A minibinder against a Marinobacter CAP domain

The binder covers an exposed strand edge, a neighbouring helical face and the surrounding loops of a CAP domain-containing protein from Marinobacter. In the starting model, its first strand pairs with that edge while its helix lies against the helical face. All structures and outcomes here are computed, so each verdict reflects a predicted interface and no laboratory measurement.

Target sequence: MLDKPRNANVRLRSSTMRLLLATTLLAAFNGSVHGEDDASAAACEPEGYQLDMLERVNEARATRRSCGGESYAVAGPLTYSCTLEKAARSHSEDMAAGAFLSHTGSDDSSVSQRVDATGYAWRAVGENIASGNVSIAVIFEGWLASAGHCANIMNPKFEEFGAARAESSADDGGNYWTQVFAKPR

Starting binder: MAEKYEVEYLDDIANVNPEAFEKFLKLLLEELNKSDSDLEVRFSYSLYDKDGKEFERSRTLVFRLKKK

Structure prediction before any mutation:
Amino acid sequence: MLDKPRNANVRLRSSTMRLLLATTLLAAFNGSVHGEDDASAAACEPEGYQLDMLERVNEARATRRSCGGESYAVAGPLTYSCTLEKAARSHSEDMAAGAFLSHTGSDDSSVSQRVDATGYAWRAVGENIASGNVSIAVIFEGWLASAGHCANIMNPKFEEFGAARAESSADDGGNYWTQVFAKPR
Amino acid sequence: MAEKYEVEYLDDIANVNPEAFEKFLKLLLEELNKSDSDLEVRFSYSLYDKDGKEFERSRTLVFRLKKK
């Protein structure tokens, strides 16, 4: 096992929350002429399970916790990204169709290549995957109990998040889950 | 409850975050008790930097629990 946690990511102040609130208030008032809203070009409507997953991730990030032997400070909440969701969904569907669990897609793609294919410009990308005939609660707590998975969730460099699941084609009731984390360029 | 569990490994979890592992295991066992079938759950992660180079990937962790 070669999981040496990142040793530089131990402290982060969570002051972004107040700036986000102030920014949205100002933007809402300006009523701009922005004519080309290209409506819904990258839009998605996250499903209940995807919002549940985002909430679980942000709850975990809101408290200091240990991932393996590494302590992680409180990290700011992640913003949901429909673009990262496209990468996550494509991979969950690939894994479900092929009945495999791997970070390498059936087309030999890596998570970074799948994110590149959406047009998302990134500085860092992480991916957690899981499969099984178990609930989202079991999946998520399993990720938190694993040092490397927990480190992805708690990584202070990540700012955006997308997730998806796909049902297994077998009669086992299983799902293939993908979380994609990114820091935009 | 003989032979209910097969665990294919978690070197780092139990030593450094026993509370998280206990929570995970309790939830997993609760689901097994309600299930009509055996359970299997697998996990893997990867991490990439700005050059697109993968610099960390886990083995696949596998938990297989047998229903009586």

Edits are always to the binder, and residues numbered above 100 are the target's. Each variant is made from, and compared with, the reference, meaning the best design so far.

V16→S + E31→A + S46→V is predicted to bind better and becomes the reference. On the pairing strand, S46 hydrogen-bonds to H103, whereas V46 gives up those bonds and packs against both H103 and E127. Valine suits a strand, which may help. Helix residue 31 loses its bonds to S135, and loop residue 16 eases away from target G68. The binder also shifts, forming a salt bridge from D49 to K157, so no single edit can take the credit.

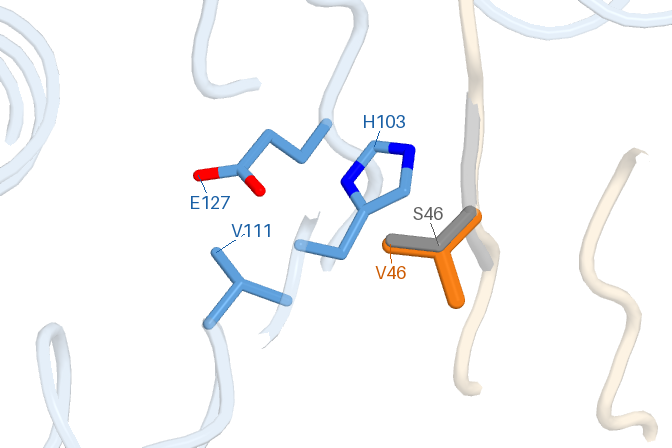
S46→V beside H103, V111 and E127, with the old side chain gray, the new one orange and target residues blue. Dashes in these pictures mark polar contacts in a single prediction; the text counts only contacts that most of the models share.

L28→Y + E40→Q + V46→I ranks about the same, and the reference stays. Helix residue Y28 rests on V138, which leucine only grazes, while strand residue 40 remains peripheral. I46 repeats valine's contacts despite a shifted pose, suggesting room for one more carbon.

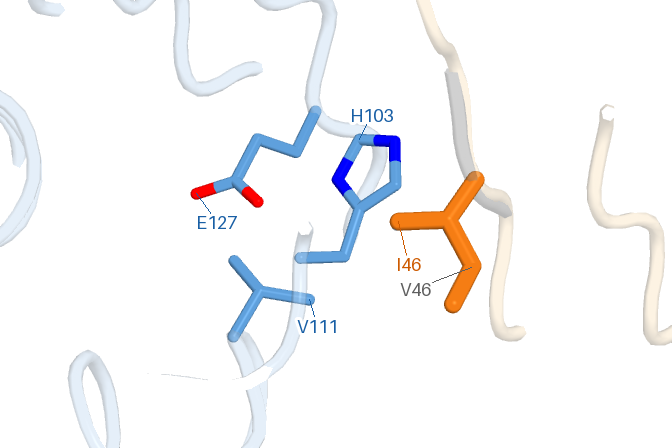
V46→I with H103, V111 and E127.

L39→I + V46→F + K50→H gives a large predicted loss. Strand residue 39 and loop residue 50 keep their partners, but F46 trades packing on E127 for V111. The binder moves and D49 leaves A124. The ring may be too bulky for this site.

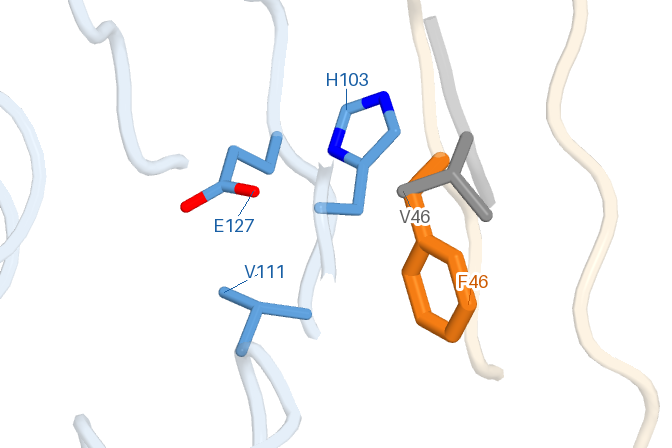
V46→F near H103, V111 and E127, with the old binder laid onto the new pose.

K23→R + L28→K + L61→Y ranks far worse. In the reference, helix residue K23 pairs with E141, L28 skims V138, and L61, on the third strand, lies near S146 and H149. The variant has no reliable modelled placement, so its contacts cannot explain the result.

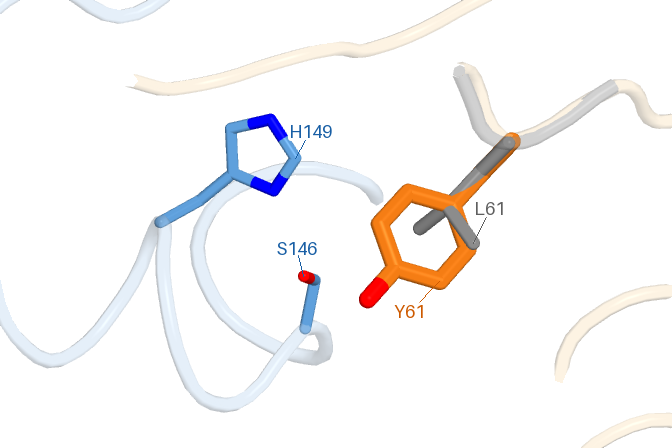
L61→Y with S146 and H149.

Y45→S + D49→E + D51→S is predicted to bind worse. On the pairing strand, S45 keeps its backbone bonds but lacks the ring that covers G148. E49 still pairs with K157 but leaves A124, and loop residue 51 loses its salt bridge to R123. Reduced packing and the missing charge pair may both matter.

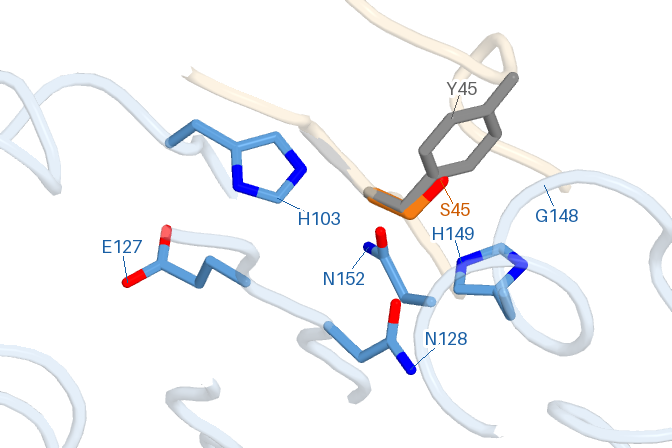
Y45→S among H103, E127, G148 and H149.

I13→V + L27→A + V46→S ranks worse. Loop residue 13 still touches A145, but helix residue A27 is too short to reach E141. Serine at 46 regains its bonds to H103 and loses the packing on E127, consistent with this site preferring a compact nonpolar group.

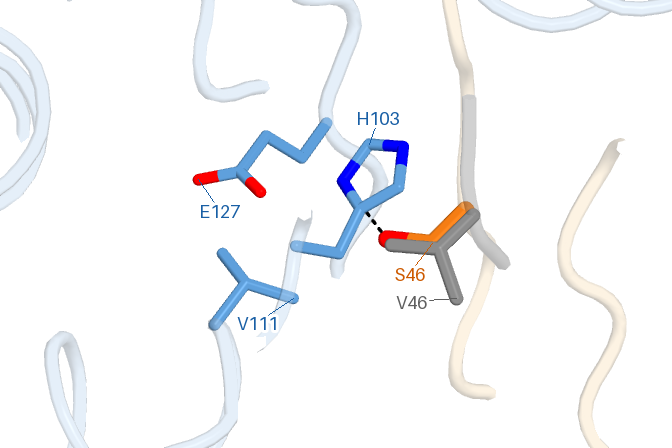
V46→S near H103, V111 and E127, with the old binder laid onto the new pose.

N15→K + L47→I + Y48→F brings a predicted loss. Loop residue 15 stays clear of the target, while on the strand I47 adds G126 and F48 adds S112. Further along, however, D49 and D51 stop packing on A124 and R123, which may outweigh those additions.

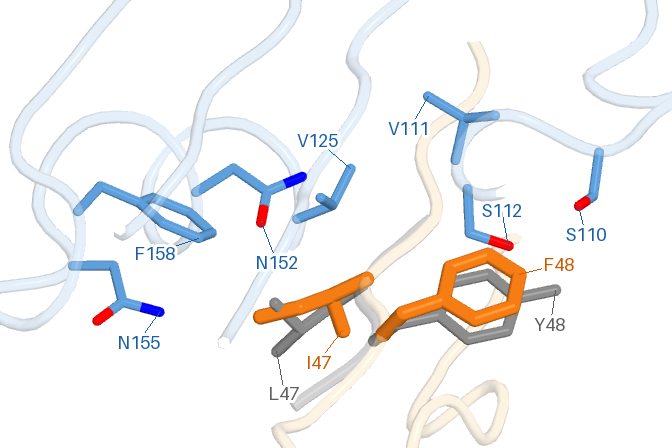
Y48→F and L47→I near V111, S112 and F158, with the old binder laid onto the new pose.

I13→L + L27→N + L28→V is predicted to bind far worse. L13 extends to S146 and V28 remains marginal, while N27 moves from E141 to V138. Asparagine is a poor helix former and a polar partner for valine, which could contribute. D51 also loses its packing on R123.

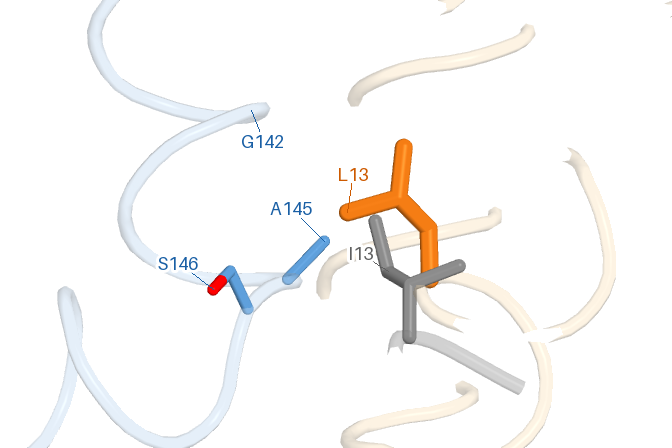
I13→L with G142, A145 and S146.

L27→F + L39→I + L61→K ranks worse. F27 spreads over A137 and V138 as well as E141, I39 stays on V134, and residue 61 remains at the margin. The added contact leaves the loss unexplained.

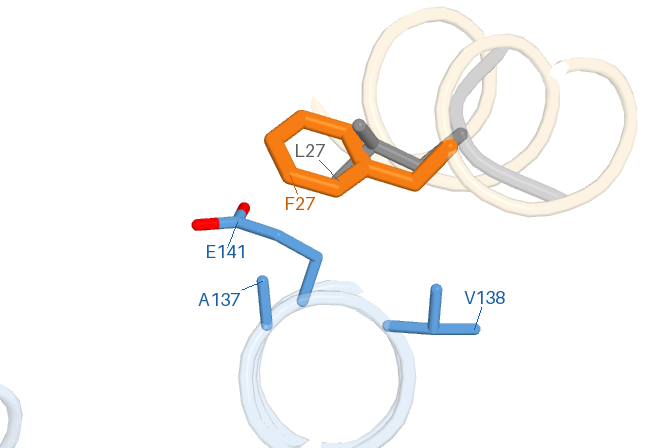
L27→F against A137, V138 and E141.

With E40→A + L47→I + S58→T, the predicted loss is large. Residues 40 and 58, on the first and second strands, only brush the target before and after. I47 again adds G126, but the binder shifts, parting R42 from L101 and D49 from A124. Both variants carrying I47 lose ground, so branching near the backbone may fit poorly here, though neither isolates it.

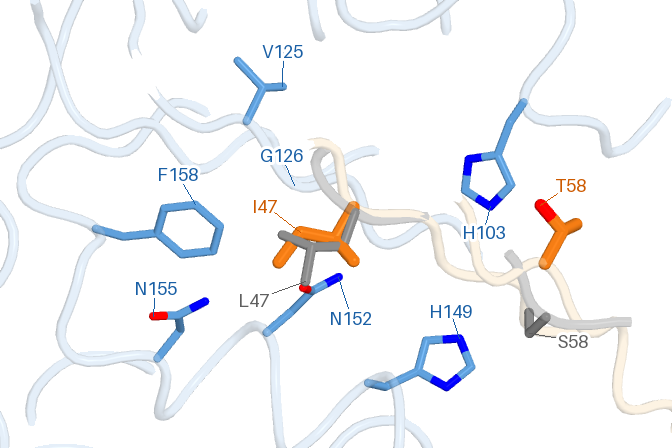
L47→I and S58→T with H103, G126, H149 and F158.

Y9→F + N15→I + Y45→W ranks better and becomes the reference. Loop residue 9 stays off the target, and I15 now grazes target G68, A145 and A147. W45 keeps tyrosine's partners, though its broader ring may cover G148 and H149 more fully. The clearest change is in the binder's loop, where A14 gains a backbone bond to A147 and S16 bonds to the backbones of target G68 and L144. Which edit settles the loop is unresolved.

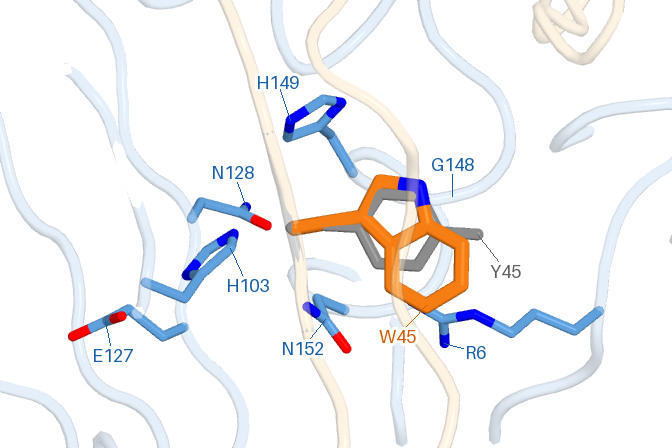
Y45→W among H103, N128, G148 and H149.

I13→L + L39→F + E56→R leaves predicted binding about level and is not kept. Residues 13 and 56 have no lasting target contact in either form. F39 sits on V134 as leucine does, suggesting that this nonpolar spot accepts a larger group.

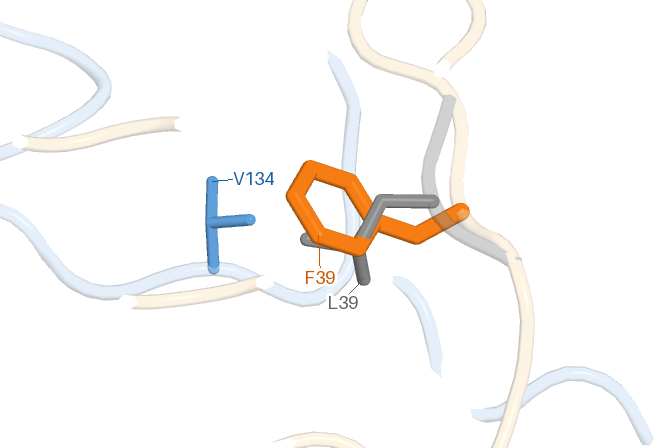
L39→F beside V134, with the old binder laid onto the new pose.

D11→E + A14→M + W45→N is predicted to bind worse. Loop residue 11 stays out of contact, and M14 adds packing on target G68 and A147. N45 still touches G148 and H149 and gains a hydrogen bond to the G148 backbone, but the pose shifts. A small amide may be a poor substitute for a broad ring.

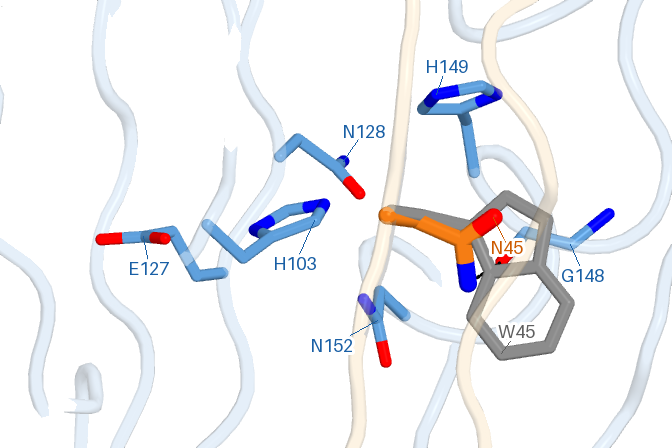
W45→N near G148, H149 and N152, with the old binder laid onto the new pose.

F21→W + W45→K + V46→R ranks far worse. Helix residue 21 only skims A145 either way, and K45 retains tryptophan's partners. R46 loses the packing on E127 and the backbone bond to N152, while Y48 leaves S112 and W122. Two long, positive side chains seem to unsettle the strand, despite the acidic E127 nearby.

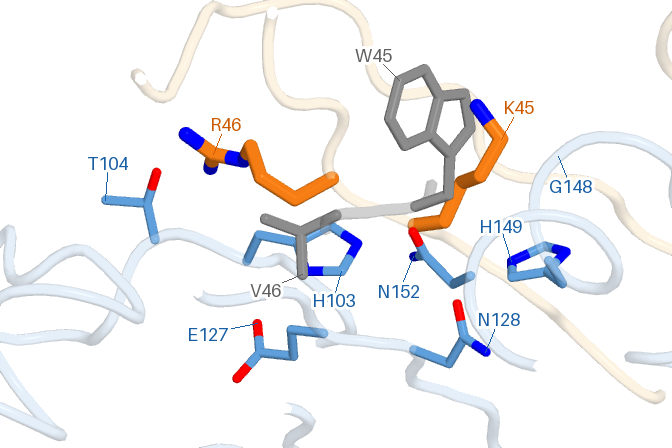
W45→K and V46→R among H103, E127, G148 and H149.

I15→F + W45→Y + Y48→K produces a predicted loss. F15 remains peripheral and Y45 keeps the same partners as tryptophan. K48 holds on to W122 but loses V111 and S112, so the missing ring at 48 is a plausible cause, possibly with the smaller ring at 45.

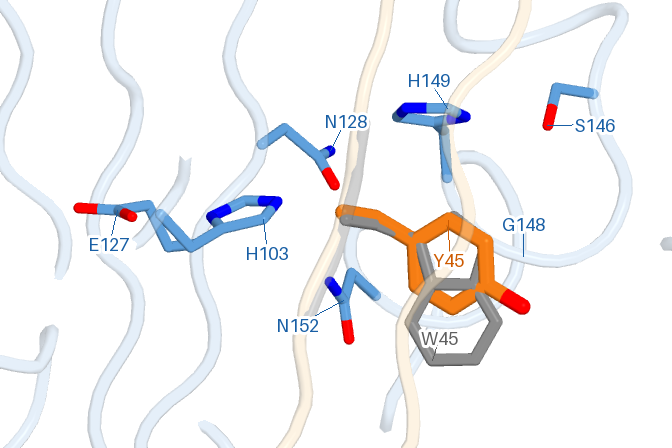
W45→Y with H103, G148 and H149.

A14→V + K23→L + T60→V ranks about level, leaving the reference in place. V14 keeps its backbone bond and adds packing on A147, while loop residue 60 still only brushes L101. L23 lies against E141 without lysine's salt bridge, which therefore looks dispensable in this combination.

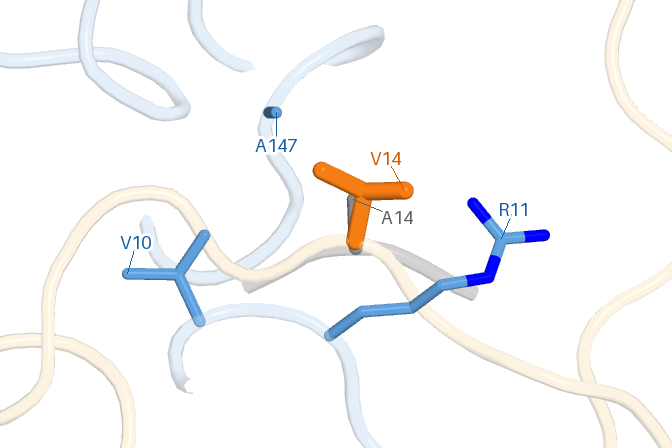
A14→V near target V10, R11 and A147, with the old binder laid onto the new pose.

S16→Q + K50→S + D51→V is predicted to bind far worse. The small S16 hydrogen-bonds to the backbone from L144 to A147, whereas Q16 merely rests on target G68, and A14 loses its bond too. S50 keeps its contacts and adds a bond to R123, but V51 cannot form the salt bridge. Anchors are lost in two separate loops, probably explaining the size of the drop.

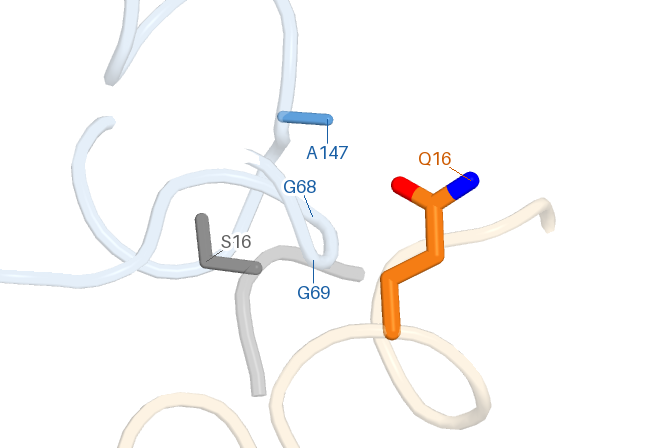
S16→Q near target G68, G69 and A147, with the old binder laid onto the new pose.

The best design overall carries V16→S + E31→A + S46→V and Y9→F + N15→I + Y45→W. It is predicted to bind better than the start, with a confidently modelled interface.

Final binder: MAEKYEVEFLDDIAISNPEAFEKFLKLLLEALNKSDSDLEVRFSWVLYDKDGKEFERSRTLVFRLKKK

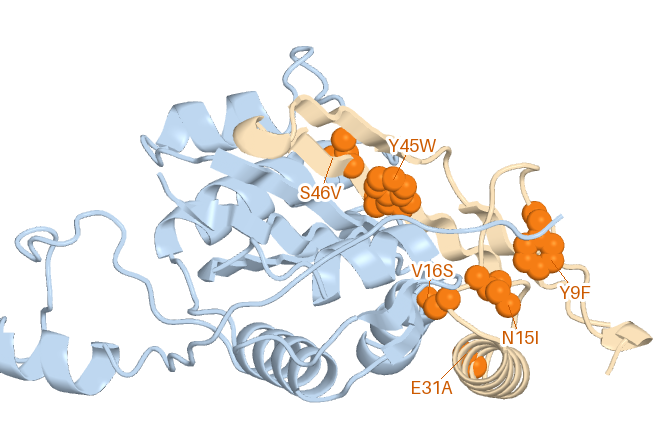
The whole final complex, with the target pale blue, the binder pale orange and side chains that differ from the start as orange spheres.

The predictions favor a binder whose residues 42 to 50 pair with the target's edge from S131 to R123. The unedited F43 packs among A130, I139, G142 and W143, and S44 hydrogen-bonds to H103. Along this strand, the better-ranked designs have an aromatic ring at 45, preferably tryptophan, valine or isoleucine at 46, leucine at 47 and tyrosine at 48. Aspartates at 49 and 51 meet K157 and R123. Elsewhere, serine at 16 ties the loop to the target's backbone, leucine suits 27, and a nonpolar residue at 39 covers V134.

Because the edits come in groups, these preferences are inferences. The predictions argue against very bulky or charged groups at 46, small or positive ones at 45, lysine at 48, glutamine at 16 and removing the charge at 51. They also give little reason to add contacts on the helix at the expense of a well-seated strand and loop.